# A nanobody against a RelE-family toxin

This site on a bacterial RelE-family toxin poses a problem of mixed chemistry. Its largely helical surface sets leucines, valines and a tryptophan beside acidic and basic side chains, so a binder must cover nonpolar surface without stranding charges. All structures and binding effects described here, however plausible, were computed rather than measured.

Target: MRIKWLRQALLDLDEVESYIARDNPVAAIGVVTKIVKMVSVLEKQPGLGRPGRVPGSKELVIPDTPFIVPYRVKDGLVQVLRVYHTSRRWPDNI

Starting nanobody: EVQLVESGGGVVQPGGSLRLSCVASRITYKLKMVAWYRQTPGNQRDWLATILRSGISVYADSVKGRFTVSRDNAKNTVYLQMNSLRPEDTALYYCRDEEKDYWGQGTLVTVSS

Structure prediction before any mutation:
């Protein structure tokens, strides 16, 4: 199943990198690389995530990081919606 | 005001290669997260690839394995290397700074025998 990164998810990913890089640029690259790699697993395992807060969505938990990736399966695509820190308040609409 | 400027477009035969460049119109503006799009007449712009500040990149399935996005931060330039070009790759190619939503005017790529 093909993966489509929505623009907001890519903007979130860039923000994650920038935030971590303030203190540790090497760790920033490592975390972002892990997120991208874990999202790529959804190509073969689109059901891997847990049920999301928004009906019809799922959440991919990124191991050993405080990040989750909300996504949905729609029209034969895995649509990557956002990249959130687990301690952050989520918007009411995804 | 900041605009992006694409270059490197031209006419190439099928199977050929081109390398596009993307720079900012102002020397003081550092490119951040940059994406490449293309557009054919009468259609919406199609997303091709995005590169983060770090050089981490993601690709649309239609160009994966043929196109490579890269950056040289010392030159403040983003590149799109296009290999194994096909007639269906004929389009106007744009770069976009996704954080600030700055676009270029586009550079035309024509793949024709």
């Amino acid at each position: 199943m093909r993966i489509k990164w929505l623009r907001q998810a890519l903007l979130d990913l860039d923000e994650v990198e920038s935030y971590i890089a303030r203190d540790n640029p090497v760790a920033a690259i490592g975390v972002v690389t892990k997120i991208v790699k874990m999202v790529s697993v959804l190509e073969k395992q689109p059901g891997l995530g847990r049920p999301g807060r928004v009906p019809g969505s799922k959440e991919l938990v990124i191991p050993d990081t405080p990040f989750i990736v909300p996504y949905r399966v729609k029209d034969g695509l895995v649509q990557v919606l956002r990249v959130y820190h687990t301690s952050r308040r989520w918007p009411d609409n995804i | 005001e900041v605009q992006l400027v694409e270059s490197g477009g031209g006419v190439v035969q099928p199977g050929g290669s081109l390398r596009l460049s993307c720079v900012a119109s102002r020397i003081t503006y550092k490119l951040k997260m940059v994406a490449w799009y293309r557009q054919t007449p009468g259609n919406q712009r199609d997303w091709l690839a995005t590169i983060l500040r770090s050089g981490i990149s993601v690709y649309a399935d239609s160009v994966k394995g043929r196109f490579t996005v890269s950056r040289d931060n010392a030159k403040n330039t983003v590149y799109l290397q296009m290999n194994s070009l096909r007639p269906e790759d004929t389009a106007l190619y744009y770069c976009r700074d996704e954080e600030k939503d700055y676009w270029g005017q586009g550079t035309l790529v024509t793949v024709s025998s």

Numbering is sequential along each chain, with no antibody scheme applied. At the start, the binder's M33, W47, T50 and V58 surrounded target L10, while its R53 and E98 formed salt bridges to target D14 and R7, respectively. Each design was built on the running best.

## The salt bridges and their neighbors

With E98K included, the binder was predicted to underperform the running best, still the starting nanobody, by a wide margin. E98 in CDR3 had held target R7 through both a salt bridge and a backbone hydrogen bond. Lysine probably turned attraction into repulsion, and no reliable complex emerged.

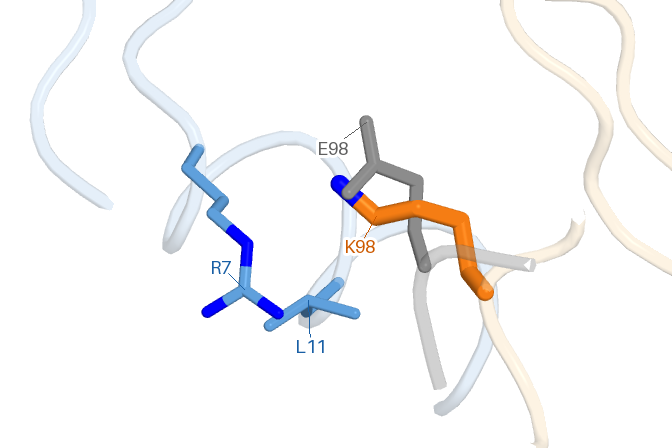
E98K near target R7 and L11, with the old side chain gray, the new one orange and target residues blue. Throughout, dashed lines are the polar contacts of just the one model drawn; only those that persist from model to model count as bonds in the text.

L52M+R53D likely made the binder far looser. In CDR2, L52 had rested against target L13 and D14, while R53 paired with D14 and hydrogen-bonded to S18. The variant could not be placed with confidence. Aspartate facing D14 is a plausible cause, but the methionine may also have contributed.

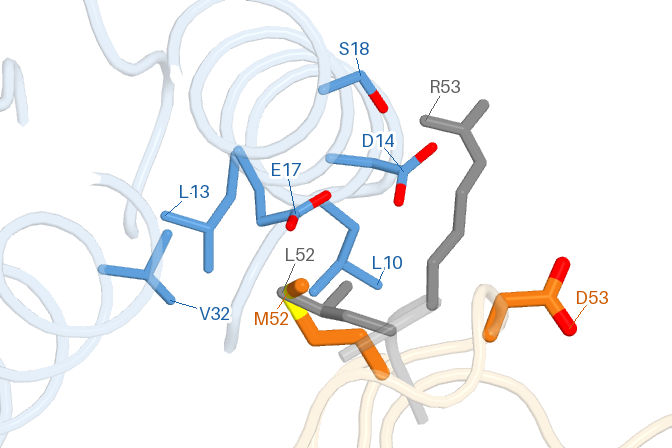
L52M+R53D with target L13, D14, E17 and S18.

## The nonpolar patch

For M33L+I56F+V58I, predicted binding improved, and this became the running best. In CDR1, L33 kept target L10 and D14 but lost L11. In CDR2, F56 traded target I29 for T33 and V36 while retaining V32, and I58 traded L10 for W5 and L13 while retaining V36. Broader nonpolar coverage may explain the gain, though this design could not apportion it.

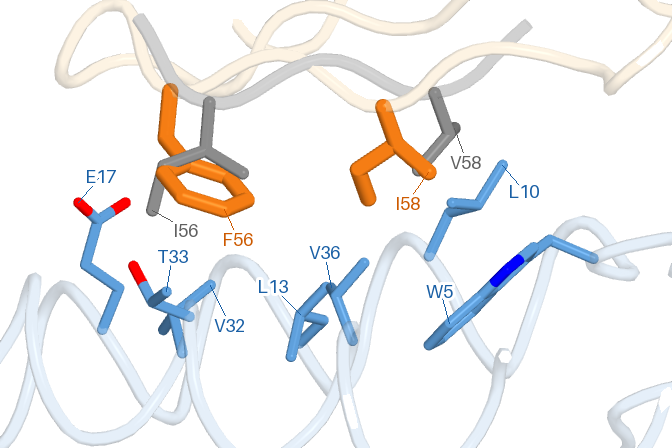
I56F and V58I with target W5, L10, L13, V32, T33 and V36.

With I58V included, the binder was expected to outbind the running best, and the reversion was kept. Valine gave up target L13 and V36, kept W5 and recovered L10. The preceding gain therefore probably came from M33L, I56F or both, with isoleucine slightly too bulky here.

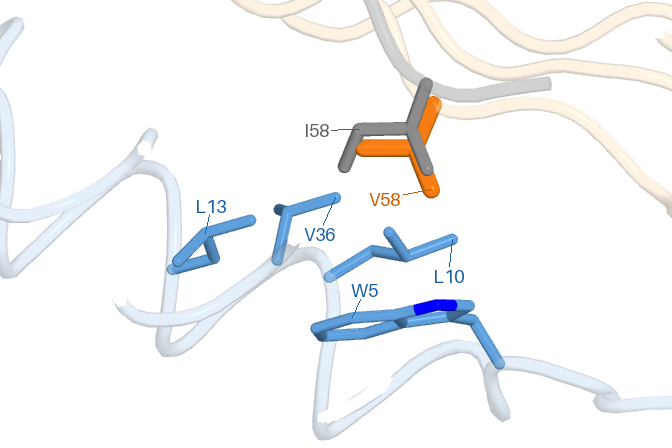
I58V with target W5, L10, L13 and V36.

## CDR2 and CDR3 along the helix

L52N+E99W likely made the binder much looser, and the model found no dependable arrangement. L52 had covered target L13 and D14, and E99 in CDR3 had touched target L11. Either a polar amide against L13 or a bulky indole beside L11 could have been responsible.

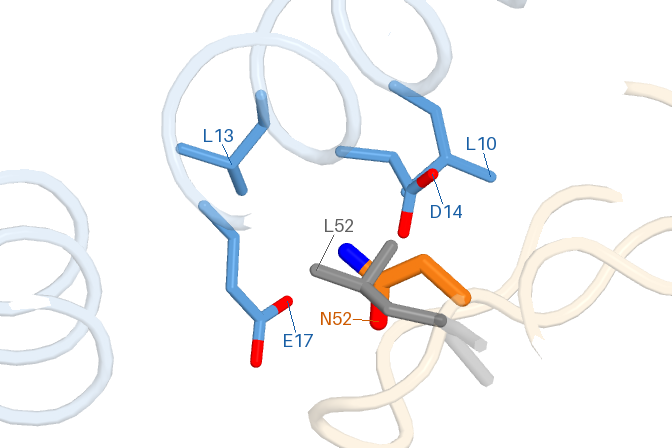
L52N with target L10, L13, D14 and E17.

For E99D, predicted binding was essentially unchanged, and E99 stayed. The shorter acid exchanged contact with target L11 for a backbone hydrogen bond to R7, apparently an even trade that left the charge as it was.

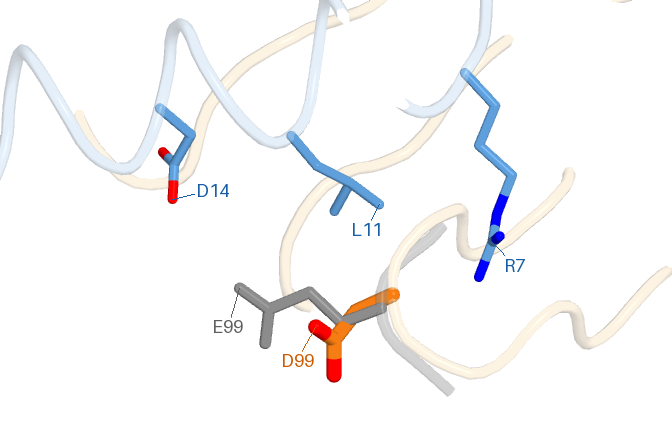
E99D with target R7, L11 and D14.

With S54N included, the binder was expected to underperform the running best. Asparagine kept this CDR2 position's hydrogen bond to target E17 and added packing against the same residue, so the contacts did not explain the decline.

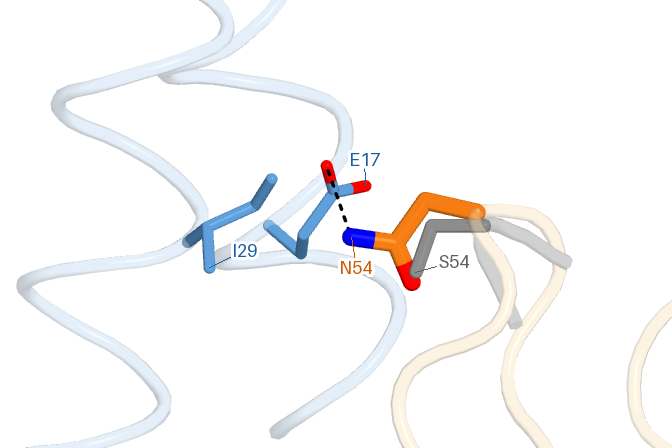
S54N with target E17 and I29.

F56L likely made the binder far looser. The ring had spanned target V32, T33 and V36, whereas leucine reached only V32, and binder R53 also lost its packing against target D14. Reduced nonpolar coverage was the probable cost in this background.

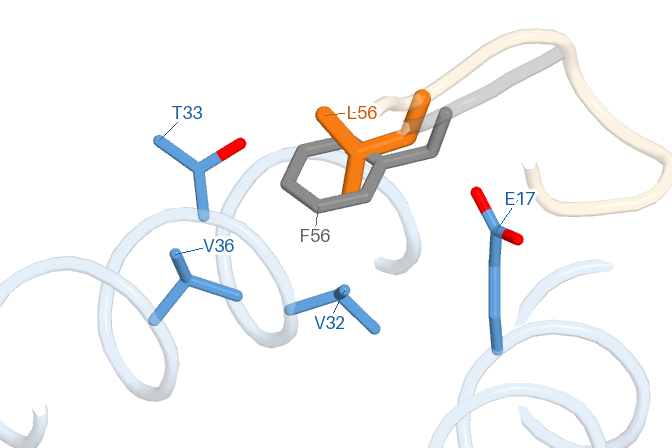
F56L with target V32, T33 and V36.

## The acidic pair and the center of the site

For K32R+E99R, computed binding improved, and both were carried forward. K32 in CDR1 had made no stable contact, and E99 had only leaned on target L11. Each arginine now formed salt bridges with target D14 and E15, and R99 also hydrogen-bonded to the L11 backbone. The binder shifted, bringing its F56 onto target W5 and its D61 into a salt bridge with target R2, while its W47 left W5 and its L52 left D14. Matching the acidic pair probably drove the gain, but neither arginine was tested alone.

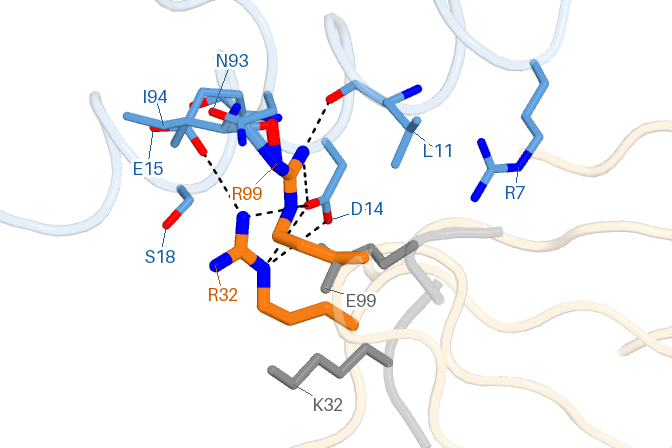
K32R+E99R with target L11, D14, E15 and S18.

With F56P included, the binder was predicted to fall behind the running best. The ring had come to lie against target W5, L13 and V36, but proline met only V32, and binder R99 lost its hydrogen bond to target L11. New contacts from binder L52 and S54 apparently did not compensate. Proline may also have constrained the loop.

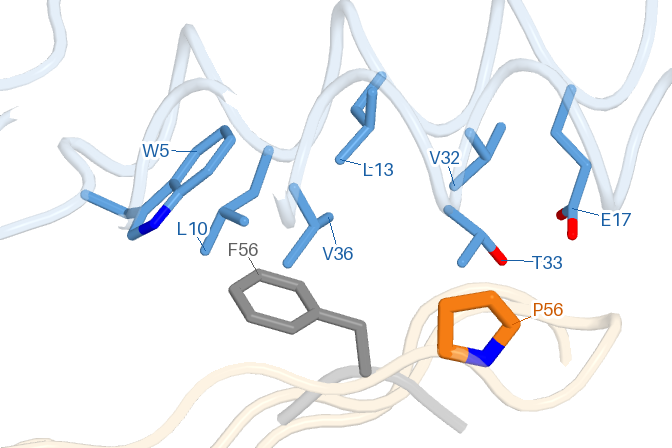
F56P with target W5, L13, V32 and V36.

L33Y likely made the binder much looser. Leucine had by now settled against target L10, L11 and D14, and tyrosine retained the leucines but lost D14. That modest change hardly explained so large a drop, although the ring may have been too big for this central position.

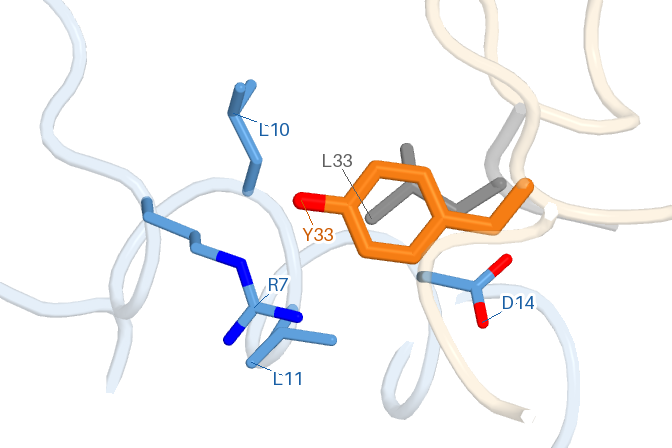
L33Y with target L10, L11 and D14.

For L52R, predicted binding deteriorated sharply, leaving no credible complex. Leucine had sat against target L13. Arginine probably brought charge into a nonpolar contact, whatever acids lay nearby.

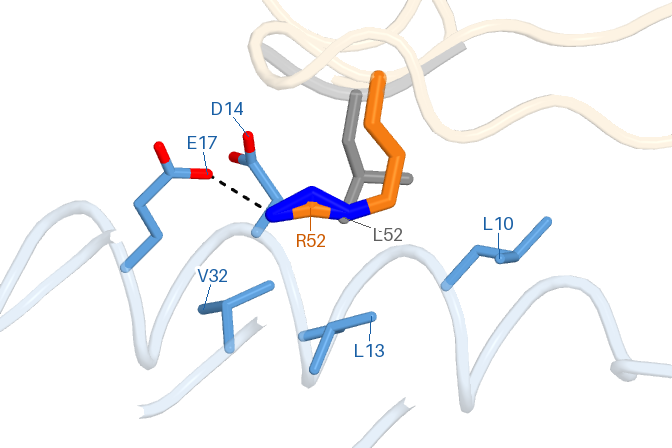
L52R with target L13, D14 and E17.

With L33M+L52R included, the binder was expected to trail the running best badly, and its placement was again uncertain. The replaced leucines had covered target L10, L11, L13 and D14. Since L52R alone had done comparable damage, this showed only that restoring methionine offered no rescue.

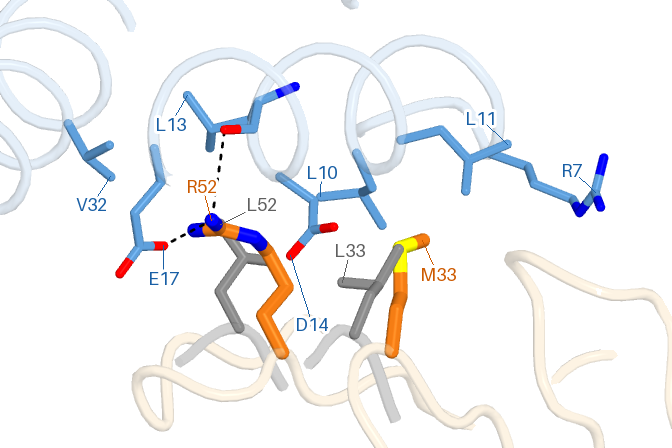
L33M+L52R with target L10, L11, L13 and D14.

R32D+L33N+T50I likely made the binder far looser, with no trustworthy binding mode. Aspartate replaced the arginine bridging target D14 and E15, asparagine replaced the leucine over L10 and L11, and isoleucine enlarged a CDR2 contact with L10. Repulsion and lost nonpolar packing were both plausible, but the effects could not be separated.

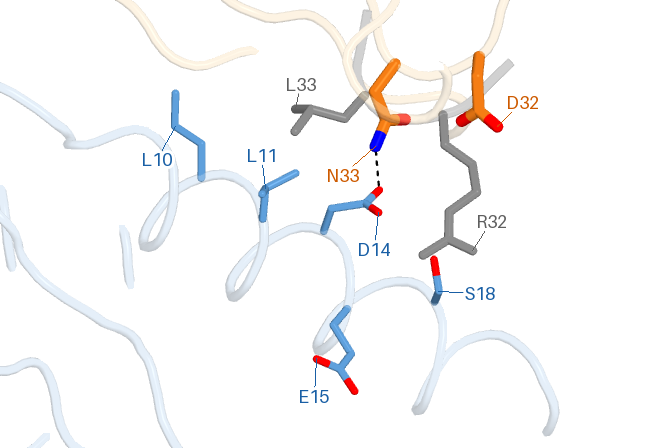
R32D and L33N with target L10, L11, D14 and E15.

## CDR2 and the edges of the site

For R53N+F56L, computed binding held roughly level, and neither was kept. Both arginine and asparagine at 53 only grazed target E17. L56 gave up target W5, L13 and V36 for V32, and binder R99 lost its hydrogen bond to L11. Meanwhile, binder L52 gained target D14 and E17, and S54 hydrogen-bonded to E17. These gains, the shifted geometry or R53N itself may explain why F56L seemed so much less costly here.

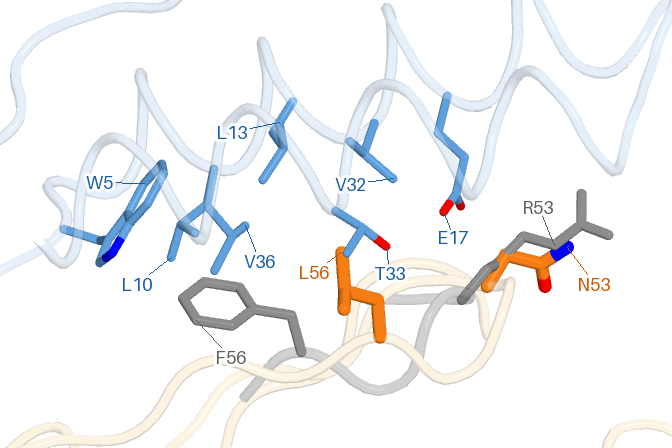
R53N+F56L with target W5, L13, E17, V32 and V36.

With V58A included, the binder was predicted to track the running best closely, and valine stayed. Alanine touched target L10 in place of W5, while binder R32 lost some packing against target D14. Together with the isoleucine result, this suggested that position 58 needed little bulk.

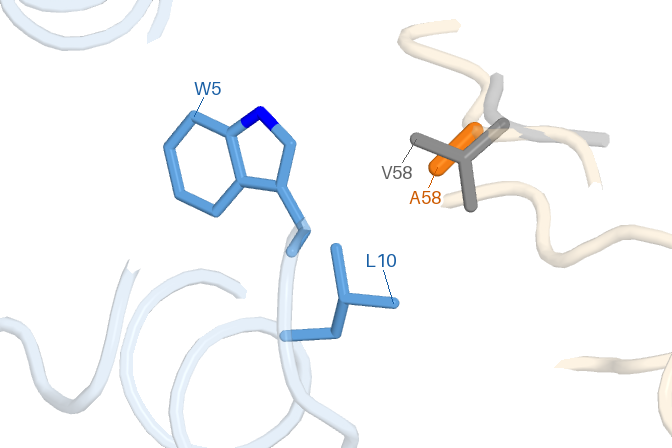
V58A with target W5 and L10.

S54T likely made the binder tighter, and it was adopted. Serine had only brushed target E17 and V32, whereas threonine packed against both, and binder R53 gained a salt bridge to E17. The added methyl group may have filled a small gap that the longer, more polar asparagine had not suited.

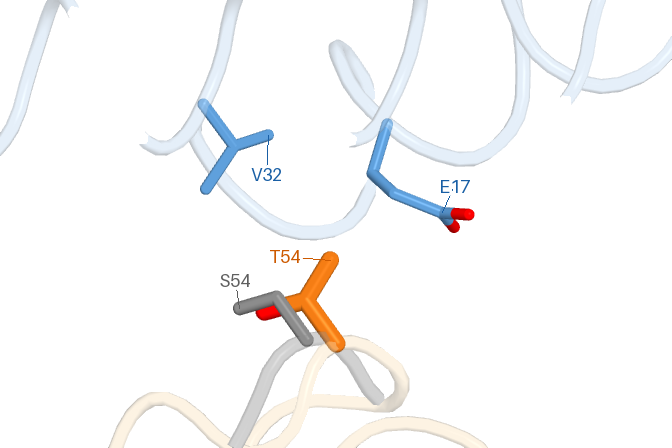
S54T with target E17 and V32.

For R96V, predicted binding deteriorated, so arginine was retained. R96 in CDR3 had placed a positive charge near target R7, and valine made no lasting contact. Removing an apparent repulsion did not help, and the contacts offered no explanation.

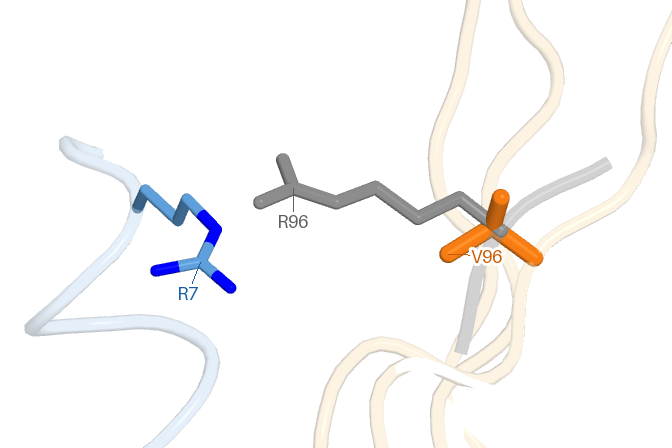
R96V with target R7.

## What this target wants from a binder

The best design carried K32R+M33L+S54T+I56F+E99R. It had a confidently modelled interface and was predicted to bind far better than the starting nanobody.

Final nanobody: EVQLVESGGGVVQPGGSLRLSCVASRITYKLRLVAWYRQTPGNQRDWLATILRTGFSVYADSVKGRFTVSRDNAKNTVYLQMNSLRPEDTALYYCRDERKDYWGQGTLVTVSS

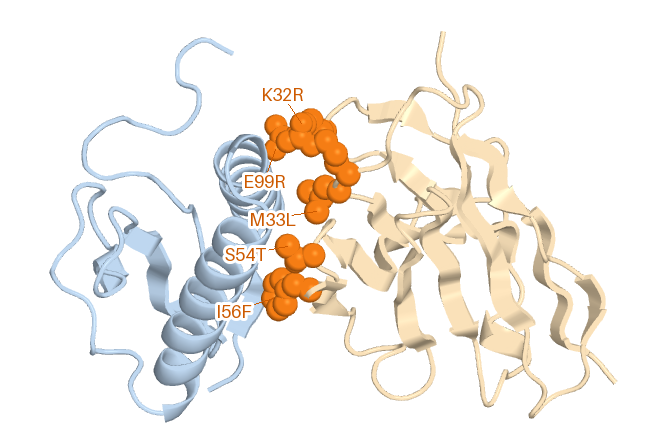
The whole final complex, with the target pale blue, the binder pale orange and side chains that differ from the start as orange spheres.

The predictions favor a nonpolar center, with binder L33 over target L10 and L11, L52 against L13, and an aromatic F56 spanning W5, L13 and V36. Binder T50 also meets target L10, though it was never varied alone. Small side chains suit the flanks: valine or alanine at binder position 58, and threonine at 54, against target E17 and V32.

Around that center, the predictions favor complementary charge. Binder R32 and R99 together meet target D14 and E15, and E98 holds target R7. Binder R53 pairs with target E17 and D61 with target R2, although neither was shown to be essential.

The predictions argue against lysine at binder position 98, arginine at 52, tyrosine at 33, asparagine at 54, and proline or, depending on context, leucine at 56. Acids at 32 or 53 are suspect, but appeared only in combinations. Binder R96 is best left in place, despite its proximity to target R7.